Side-chain replacements in a nanobody against an AHSA1-like domain

The target is the Activator of Hsp90 ATPase AHSA1-like N-terminal domain-containing protein from Capsaspora owczarzaki, possibly just one domain of it: MLRHDVQVAKQPRRGTRTEHERDVSAWATARLKAVLAALKHEDERVKIRVASVTTVEGEANIVFPRGKKRAGYEFAAKVKVEVTPAGASSAATGTLEFPYICDDVSNHAYEIKLVFADKAAQALLDDYRSVFLDAVRTQFYDELMLQ

The starting binder is a 126-residue nanobody: QVQLVESGGGLVQAGGSLRLSCAASGNILLIESMGWYRQTPGSQRELVATIDDFININAGNTNYVDSVKGRFTISGDNAKNTVYLQMSSLKPEDTAVYYCNLEAFLPYGVDEEDYWGQGTQVTVSS

This is the structural model for those sequences.
């Protein structure tokens, strides 16, 4: 693998490690886990909750290119979700995945994948993608920028 | 400030039972694990039981030292940030100070932090 010139890793970084560049991967992992574990929603149509956080993997750092603060991050996450339609006697369970929570995603519109055996429950949950997306944008990304 | 409040220790005869509890309070971002350790004078603190992956508490991520397996049961309530140790069939060698342990991330600060209770004495008489 030859990409030394791509990384410019051998040239002096402005670079050299500065007090403004910080690895926050452990904290960001914990934050994303906490955000996802707390997700729930209830209205007249449905009750939705996260039953478990099965995967959160990734890295994050805070950098100041040209003096402007940015978060560099890339994460993948999976959760088990329970969906109980109004009037149902039991929940349907399936997986909600964020395959790519990354700083290069425009408008922080992170992709969400749903995998449920119960396709009616999957279709119902699909109407509530914003519950998950908004939590990650406002409780993970915004908080990362405060670090 | 994070605080651990322990209760449930005391004096009990061999074969008896006690239930310890420990509640964490304060501004905590995420609890990674809670559990109990014990210590006798002149010895290092020894693991008794832990629950790891505390946010997925129903996944059964518990650990026990061999000497308590089958006699002690750790359980928790992640909504209350609380861990319990049900001790049964107690033996004189279980006599020790029992310490609650918490590993957690705070809302600020990048490192996982390690917190300990003040300890509660468990004494098992023969």
């Amino acid at each position: 693998m030859l990409r030394h010139d791509v990384q410019v890793a051998k040239q002096p970084r402005r670079g050299t490690r500065t007090e403004h560049e910080r690895d926050v991967s452990a904290w960001a992992t914990a934050r994303l886990k906490a955000v996802l574990a707390a997700l729930k929603h209830e209205d007249e149509r449905v009750k939705i909750r996260v039953a478990s956080v099965t995967t959160v993997e990734g890295e994050a750092n805070i950098v100041f290119p040209r003096g402007k603060k940015r978060a560099g991050y890339e994460f993948a996450a999976k959760v088990k979700v329970e969906v109980t339609p109004a009037g149902a006697s039991s929940a349907a369970t399936g997986t909600l995945e964020f395959p790519y929570i990354c700083d290069d995603v425009s408008n922080h519109a992170y992709e969400i994948k749903l995998v449920f055996a119960d396709k009616a429950a999957q279709a119902l949950l699909d109407d509530y993608r914003s519950v998950f997306l908004d939590a990650v944008r406002t409780q993970f990304y915004d908080e990362l920028m405060l670090q | 400030q994070v605080q651990l409040v322990e209760s449930g220790g005391g004096l009990v005869q061999a074969g008896g039972s006690l239930r310890l509890s420990c509640a964490a309070s304060g501004n905590i971002l995420l609890i990674e694990s809670m559990g109990w350790y014990r210590q006798t004078p002149g010895s290092q603190r020894e693991l008794v039981a832990t629950i790891d992956d505390f946010i997925n508490i129903n996944a059964g991520n518990t650990n026990y030292v061999d000497s308590v397996k089958g006699r002690f049961t750790i359980s928790g309530d992640n909504a209350k940030n609380t861990v319990y140790l049900q001790m049964s069939s107690l033996k004189p060698e279980d006599t020790a100070v029992y310490y609650c342990n918490l590993e957690a991330f705070l809302p600020y600060g990048v490192d996982e932090e390690d917190y300990w209770g003040q300890g509660t004495q468990v004494t098992v008489s023969s």

The site centres on the target's helical stretch from Ser25 to Ala37. The binder lays Leu29 and Leu30 of CDR1, Ile55 of CDR2 and Phe105 of CDR3 against it, while its Asn56 hydrogen-bonds to the backbone of target Val53 and its Val110 meets target Val24. Numbering is sequential along each chain, with no antibody scheme. All structures and binding outcomes here are computed, not measured. Each candidate is made from the best design so far, the parent, and every replacement is in the binder.

The first candidate, Glu113Tyr, is expected to hurt badly. This CDR3 glutamate has no stable contact with the target, yet with tyrosine there the binder cannot be placed reliably. The contacts do not explain why.

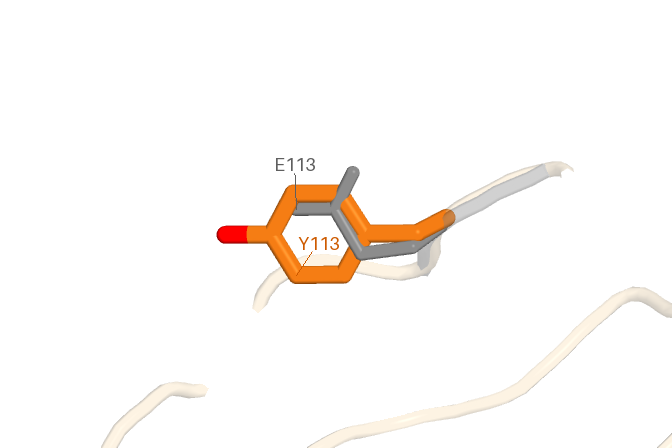
Glu113Tyr laid onto the parent's pose, with the old side chain gray and the new one orange; target residues, blue in the close-ups, are too distant to be drawn here. In every panel, a dashed line is a polar contact in that particular model; a bond that most other predictions lack is treated as absent in the text.

Glu113Tyr/Asp114Glu is expected to help, and becomes the parent. Neither original residue holds the target steadily, but in a shifted pose Tyr113 rests against target Gln7 and Ala9, and Glu114 forms a main-chain hydrogen bond with the backbone of target Val8. Binder Glu103 also gains a salt bridge to target Lys10, and binder Val110 reaches target Trp27. The tyrosine is evidently acceptable with glutamate beside it, though Asp114Glu is never tried alone, so we cannot tell whether the gain needs both.

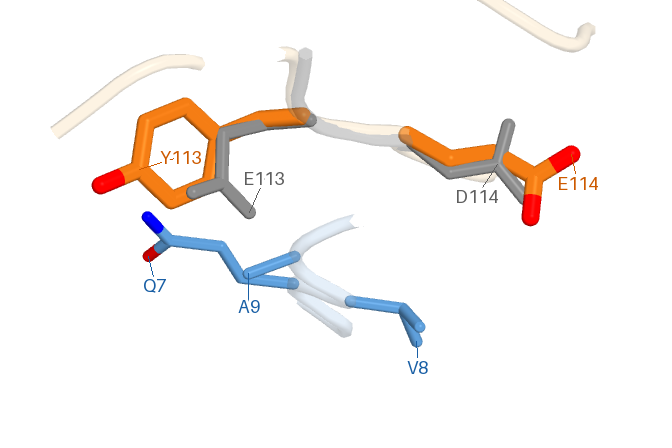
Glu113Tyr/Asp114Glu beside target Gln7, Val8 and Ala9, with the old binder laid onto the new pose.

In CDR1, Leu30Ile is expected to hurt. Leucine covers target Ala30, Lys33 and Ala34, whereas isoleucine trades Lys33 for Arg31. Binder Leu29 also loses target Ala30, and binder Glu103 no longer lies against target Lys10. Branching closer to the backbone probably alters how the loop sits on the helix.

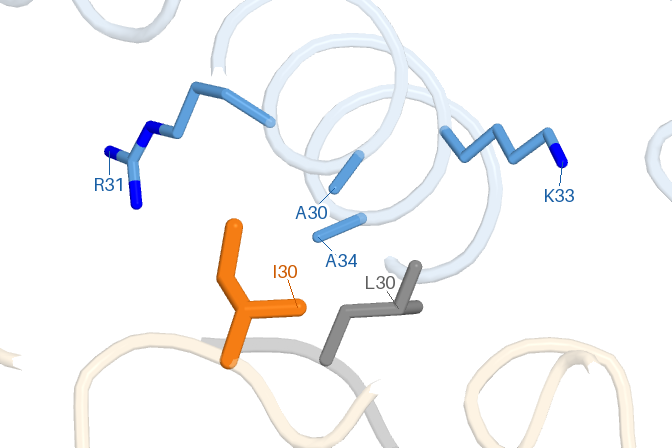
Leu30Ile with target Ala30, Arg31, Lys33 and Ala34.

Glu114Ile is expected to make little difference, so the parent stays. The backbone bond to target Val8 gives way to a nonpolar contact with target Ala9, and binder Glu103 loses its packing against target Lys10. Gain and loss may roughly cancel.

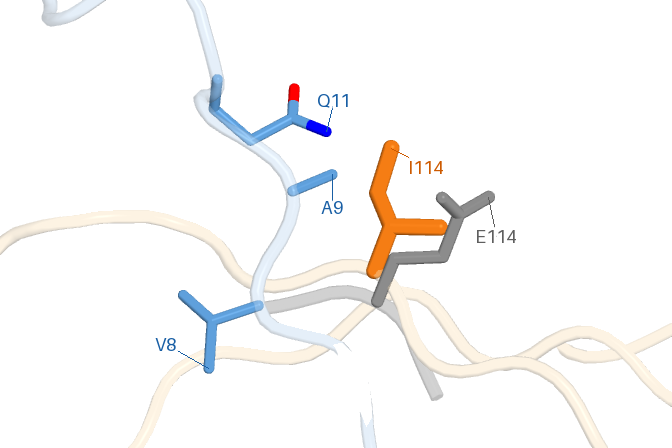
Glu114Ile with target Val8, Ala9 and Gln11.

Two residues back along CDR3, Glu112Tyr is expected to hurt severely. Glu112 pairs its backbone with that of target Lys10, lies along the lysine and forms a salt bridge with it. With tyrosine, no dependable pose emerges. A bulky neutral ring cannot complement the charge and may disturb the backbone pairing too.

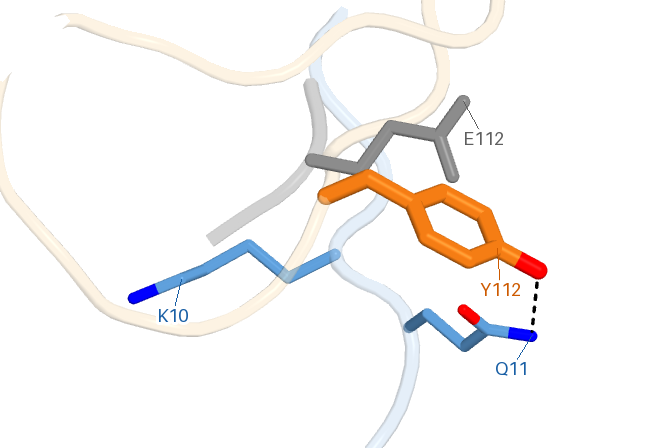
Glu112Tyr with target Lys10 and Gln11.

The replacement Glu114Ser is expected to hurt. Serine only grazes target Val6, Gln7 and Val8, and the backbone bond disappears. Isoleucine also loses that bond but offers packing in return, which the small serine apparently cannot.

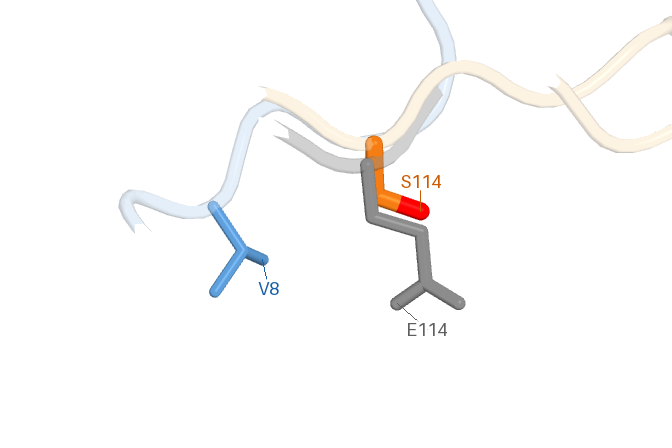
Glu114Ser next to target Val8.

Leu106Phe, also in CDR3, is expected to hurt a great deal. Leu106 hydrogen-bonds through its backbone to target Trp27, and the candidate has no convincing placement. Phenylalanine has the same backbone atoms, so the likelier trouble is that its ring does not fit this loop conformation.

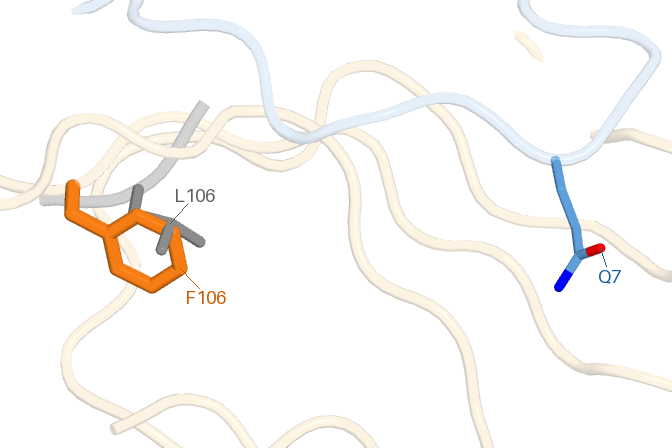
Leu106Phe with target Gln7.

Changing CDR2 and CDR3 together with Ile55Met/Glu112Val is expected to hurt. In the parent, Ile55 touches target Lys33 and Ala37 while Glu112 holds target Lys10; the candidate's pose is too uncertain to read. Losing the charge is a plausible cause, in line with Glu112Tyr, but the two replacements cannot be separated.

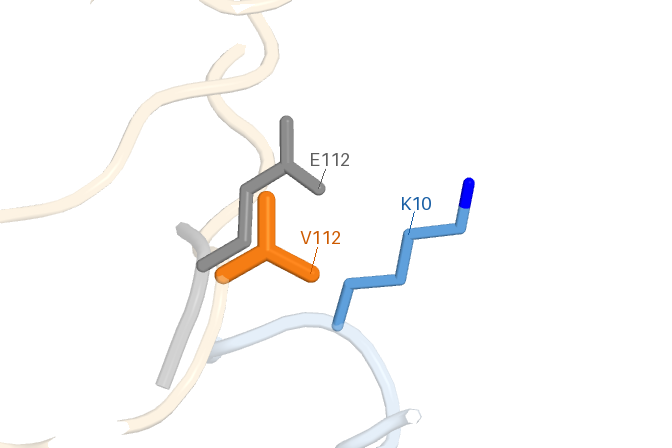
Glu112Val beside target Lys10.

Val110Phe is expected to help, and is carried forward. Valine touches target Val24, Trp27 and Gln147, and the ring keeps these while extending to target Arg22. The backbones of binder Pro107 and Gly109 gain hydrogen bonds to target Gln147, and binder Gln118 meets target Arg3. The larger side chain seems to fill this patch better and settle the surrounding loop.

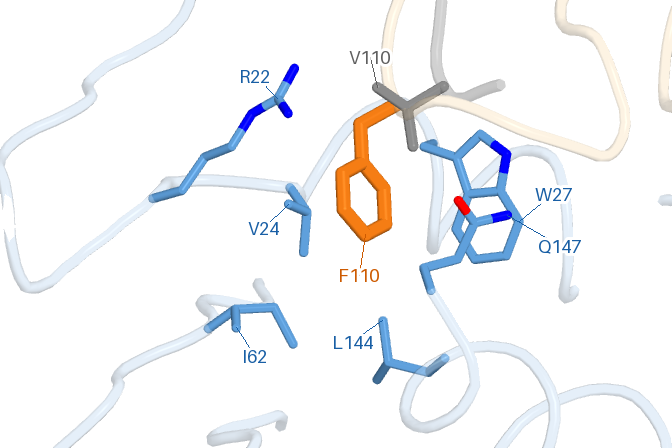
Val110Phe among target Arg22, Val24, Trp27, Ile62, Leu144 and Gln147.

On this parent, Leu29Ser/Pro107Arg is expected to hurt greatly. Leu29 spans target Trp27, Ala30, Arg31 and Ala34, and the Pro107 backbone binds target Gln147; with both replaced, no reliable arrangement is found. Serine removes nonpolar surface, while arginine relaxes a loop constraint and brings positive charge to a site rich in basic residues. Either could be responsible.

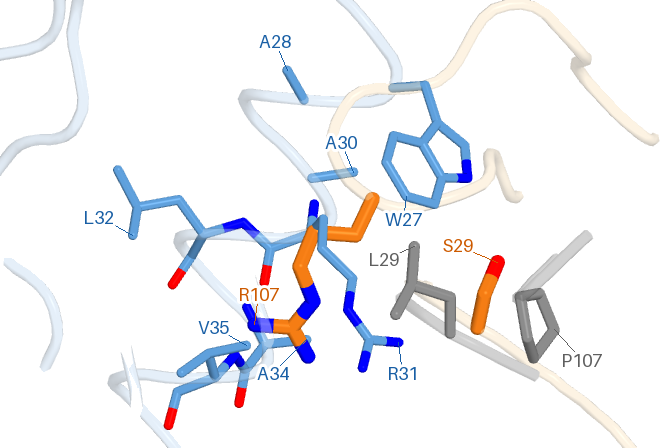
Leu29Ser/Pro107Arg laid onto the parent's pose, with target residues including Trp27, Ala30, Arg31 and Ala34.

The pair Phe110Met/Glu114Leu is expected to hurt. Methionine keeps target Val24, Trp27 and Gln147 but loses Arg22. Also gone are binder Asp111's salt bridge to that arginine and the bonds from binder Pro107 and Gly109 to target Gln147. Leu114 actually restores the backbone bond to target Val8, which Glu114 only brushes in this parent. The losses cluster around position 110, although neither replacement is tested alone.

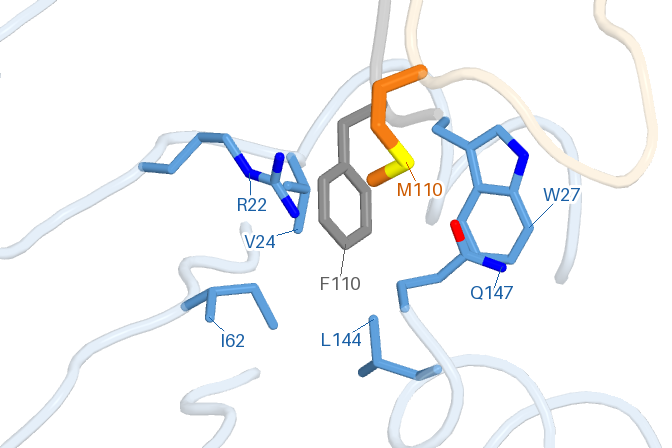
Phe110Met among target Arg22, Val24, Trp27, Ile62, Leu144 and Gln147.

Pro107Gln is expected to hurt. Glutamine retains the backbone bond to target Gln147 and adds a hydrogen bond to target Arg31, but neighbouring binder Leu106 loses its bond to target Trp27. Proline's hold on the loop shape may be worth more than the added polar contact.

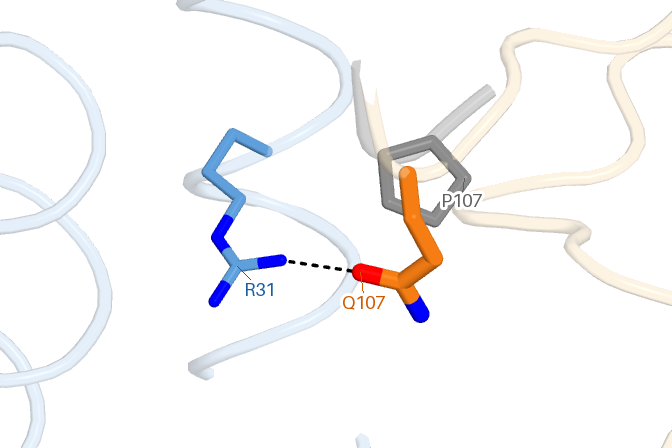
Pro107Gln with target Arg31.

Tried on the Phe110 parent, Leu30Ile is expected to be roughly neutral, and is not kept. Isoleucine touches target Ala30 and Arg31, giving up Lys33 and Ala34, and binder Leu29 loses much of its helix contact. In apparent compensation, binder Ile55 picks up target Ala30 and Ala34, and binder Asn56 settles against target Val53.

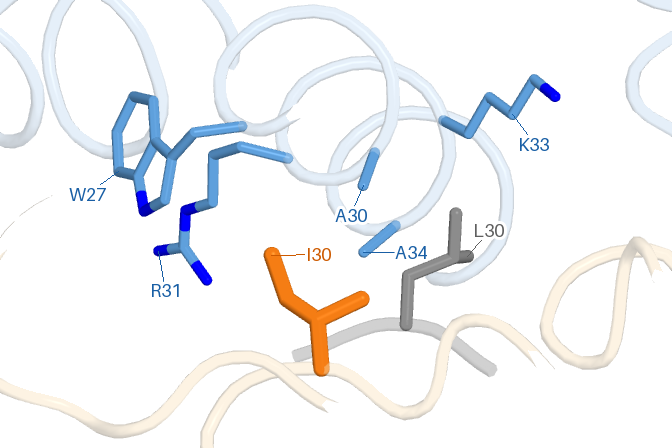
Leu30Ile with target Trp27, Ala30, Arg31, Lys33 and Ala34.

Leu106Phe, repeated on the same parent, is again expected to hurt severely. The leucine's backbone still bonds to target Trp27, and with phenylalanine the binder finds no trustworthy position. Seeing this on two parents strengthens the suspicion that the loop cannot accommodate the ring.

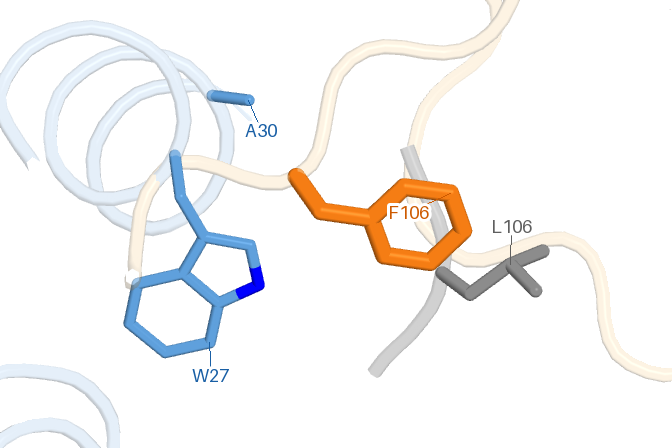
Leu106Phe laid onto the parent's pose, with target Trp27 and Ala30.

Further along CDR3, Phe110Asn is expected to help, and gives the new parent. The pose shifts, and in place of the ring's broad packing, asparagine hydrogen-bonds to the backbone of target Asp23, Ala26 and Trp27 while touching Val24 and Ala26. This is the start of the helix, where exposed backbone groups commonly welcome a short polar side chain. Binder Glu32 gains a salt bridge to target Lys33, and binder Asn56 rests on target Ser52 and Val53. These gains seem to outweigh binder Leu29 leaving target Ala34, and binder Phe105 and Leu106 losing their interactions with target Trp27.

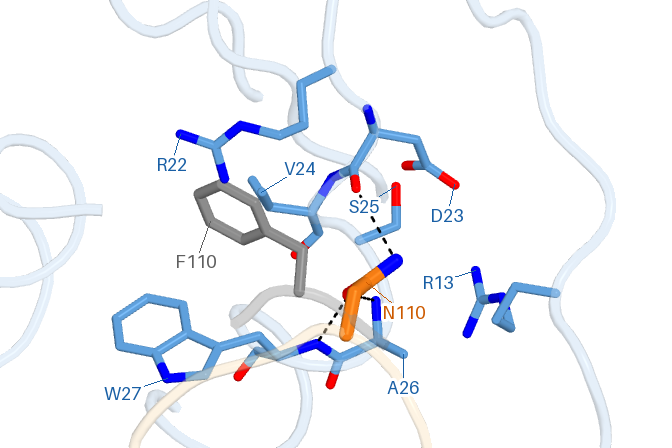
Phe110Asn with target Arg13 and the stretch from Arg22 to Trp27.

On the Asn110 parent, Leu30Ile is expected to hurt sharply. Isoleucine touches target Ala30, Lys33 and Ala34 just as leucine does, so the contacts leave the drop unexplained. The cost of this replacement evidently depends on the parent.

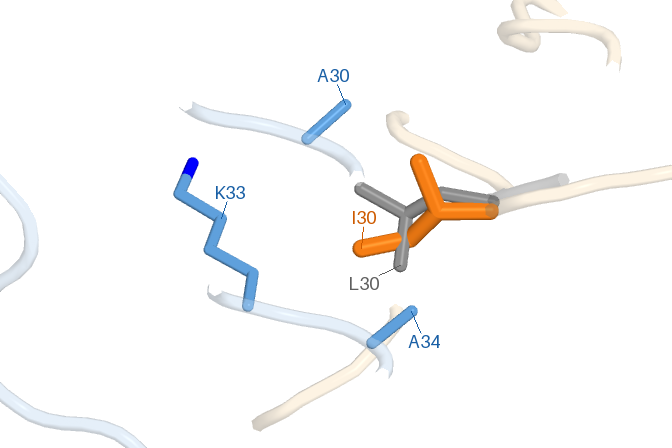
Leu30Ile with target Ala30, Lys33 and Ala34.

The best design overall carries Val110Asn/Glu113Tyr/Asp114Glu. It is predicted to be far better than the start, though its modelled interface is only moderately certain. Its sequence is: QVQLVESGGGLVQAGGSLRLSCAASGNILLIESMGWYRQTPGSQRELVATIDDFININAGNTNYVDSVKGRFTISGDNAKNTVYLQMSSLKPEDTAVYYCNLEAFLPYGNDEYEYWGQGTQVTVSS

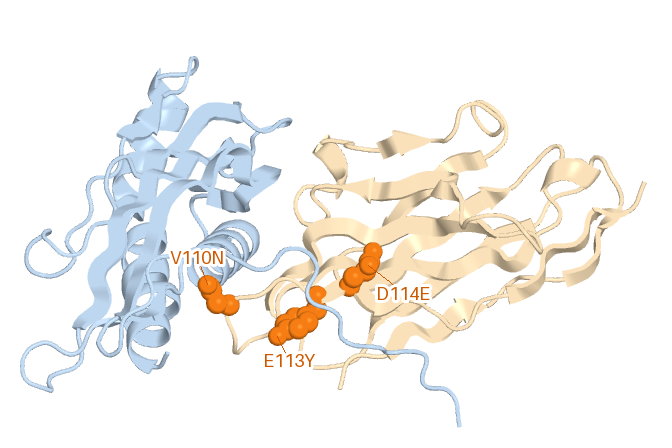
The whole final complex, with the target pale blue, the binder pale orange, and the Val110Asn/Glu113Tyr/Asp114Glu side chains as orange spheres.

For this target, the predictions favor a binder that covers the alanine-rich helix face with nonpolar side chains, here Leu29, Leu30, Ile55 and Phe105. Polar contacts flank that patch, with binder Glu32 pairing with target Lys33 and binder Asn56 reaching the backbone of target Val53. At binder position 110, an aromatic ring is preferred to valine, and an asparagine that bonds to the backbone at the start of the helix is preferred to the ring.

They also favor running CDR3 along the target loop from Gln7 to Lys10. That calls for glutamates at binder positions 103 and 112 beside the lysine, backbone pairing from positions 112 and 114, and Tyr113 together with Glu114. Isoleucine is tolerated at 114, but serine is disfavored. The predictions argue against introducing Tyr113 while Asp114 remains, placing an aromatic ring at 106 or 112, giving up Pro107, or exchanging Leu30 for isoleucine, which is at best neutral.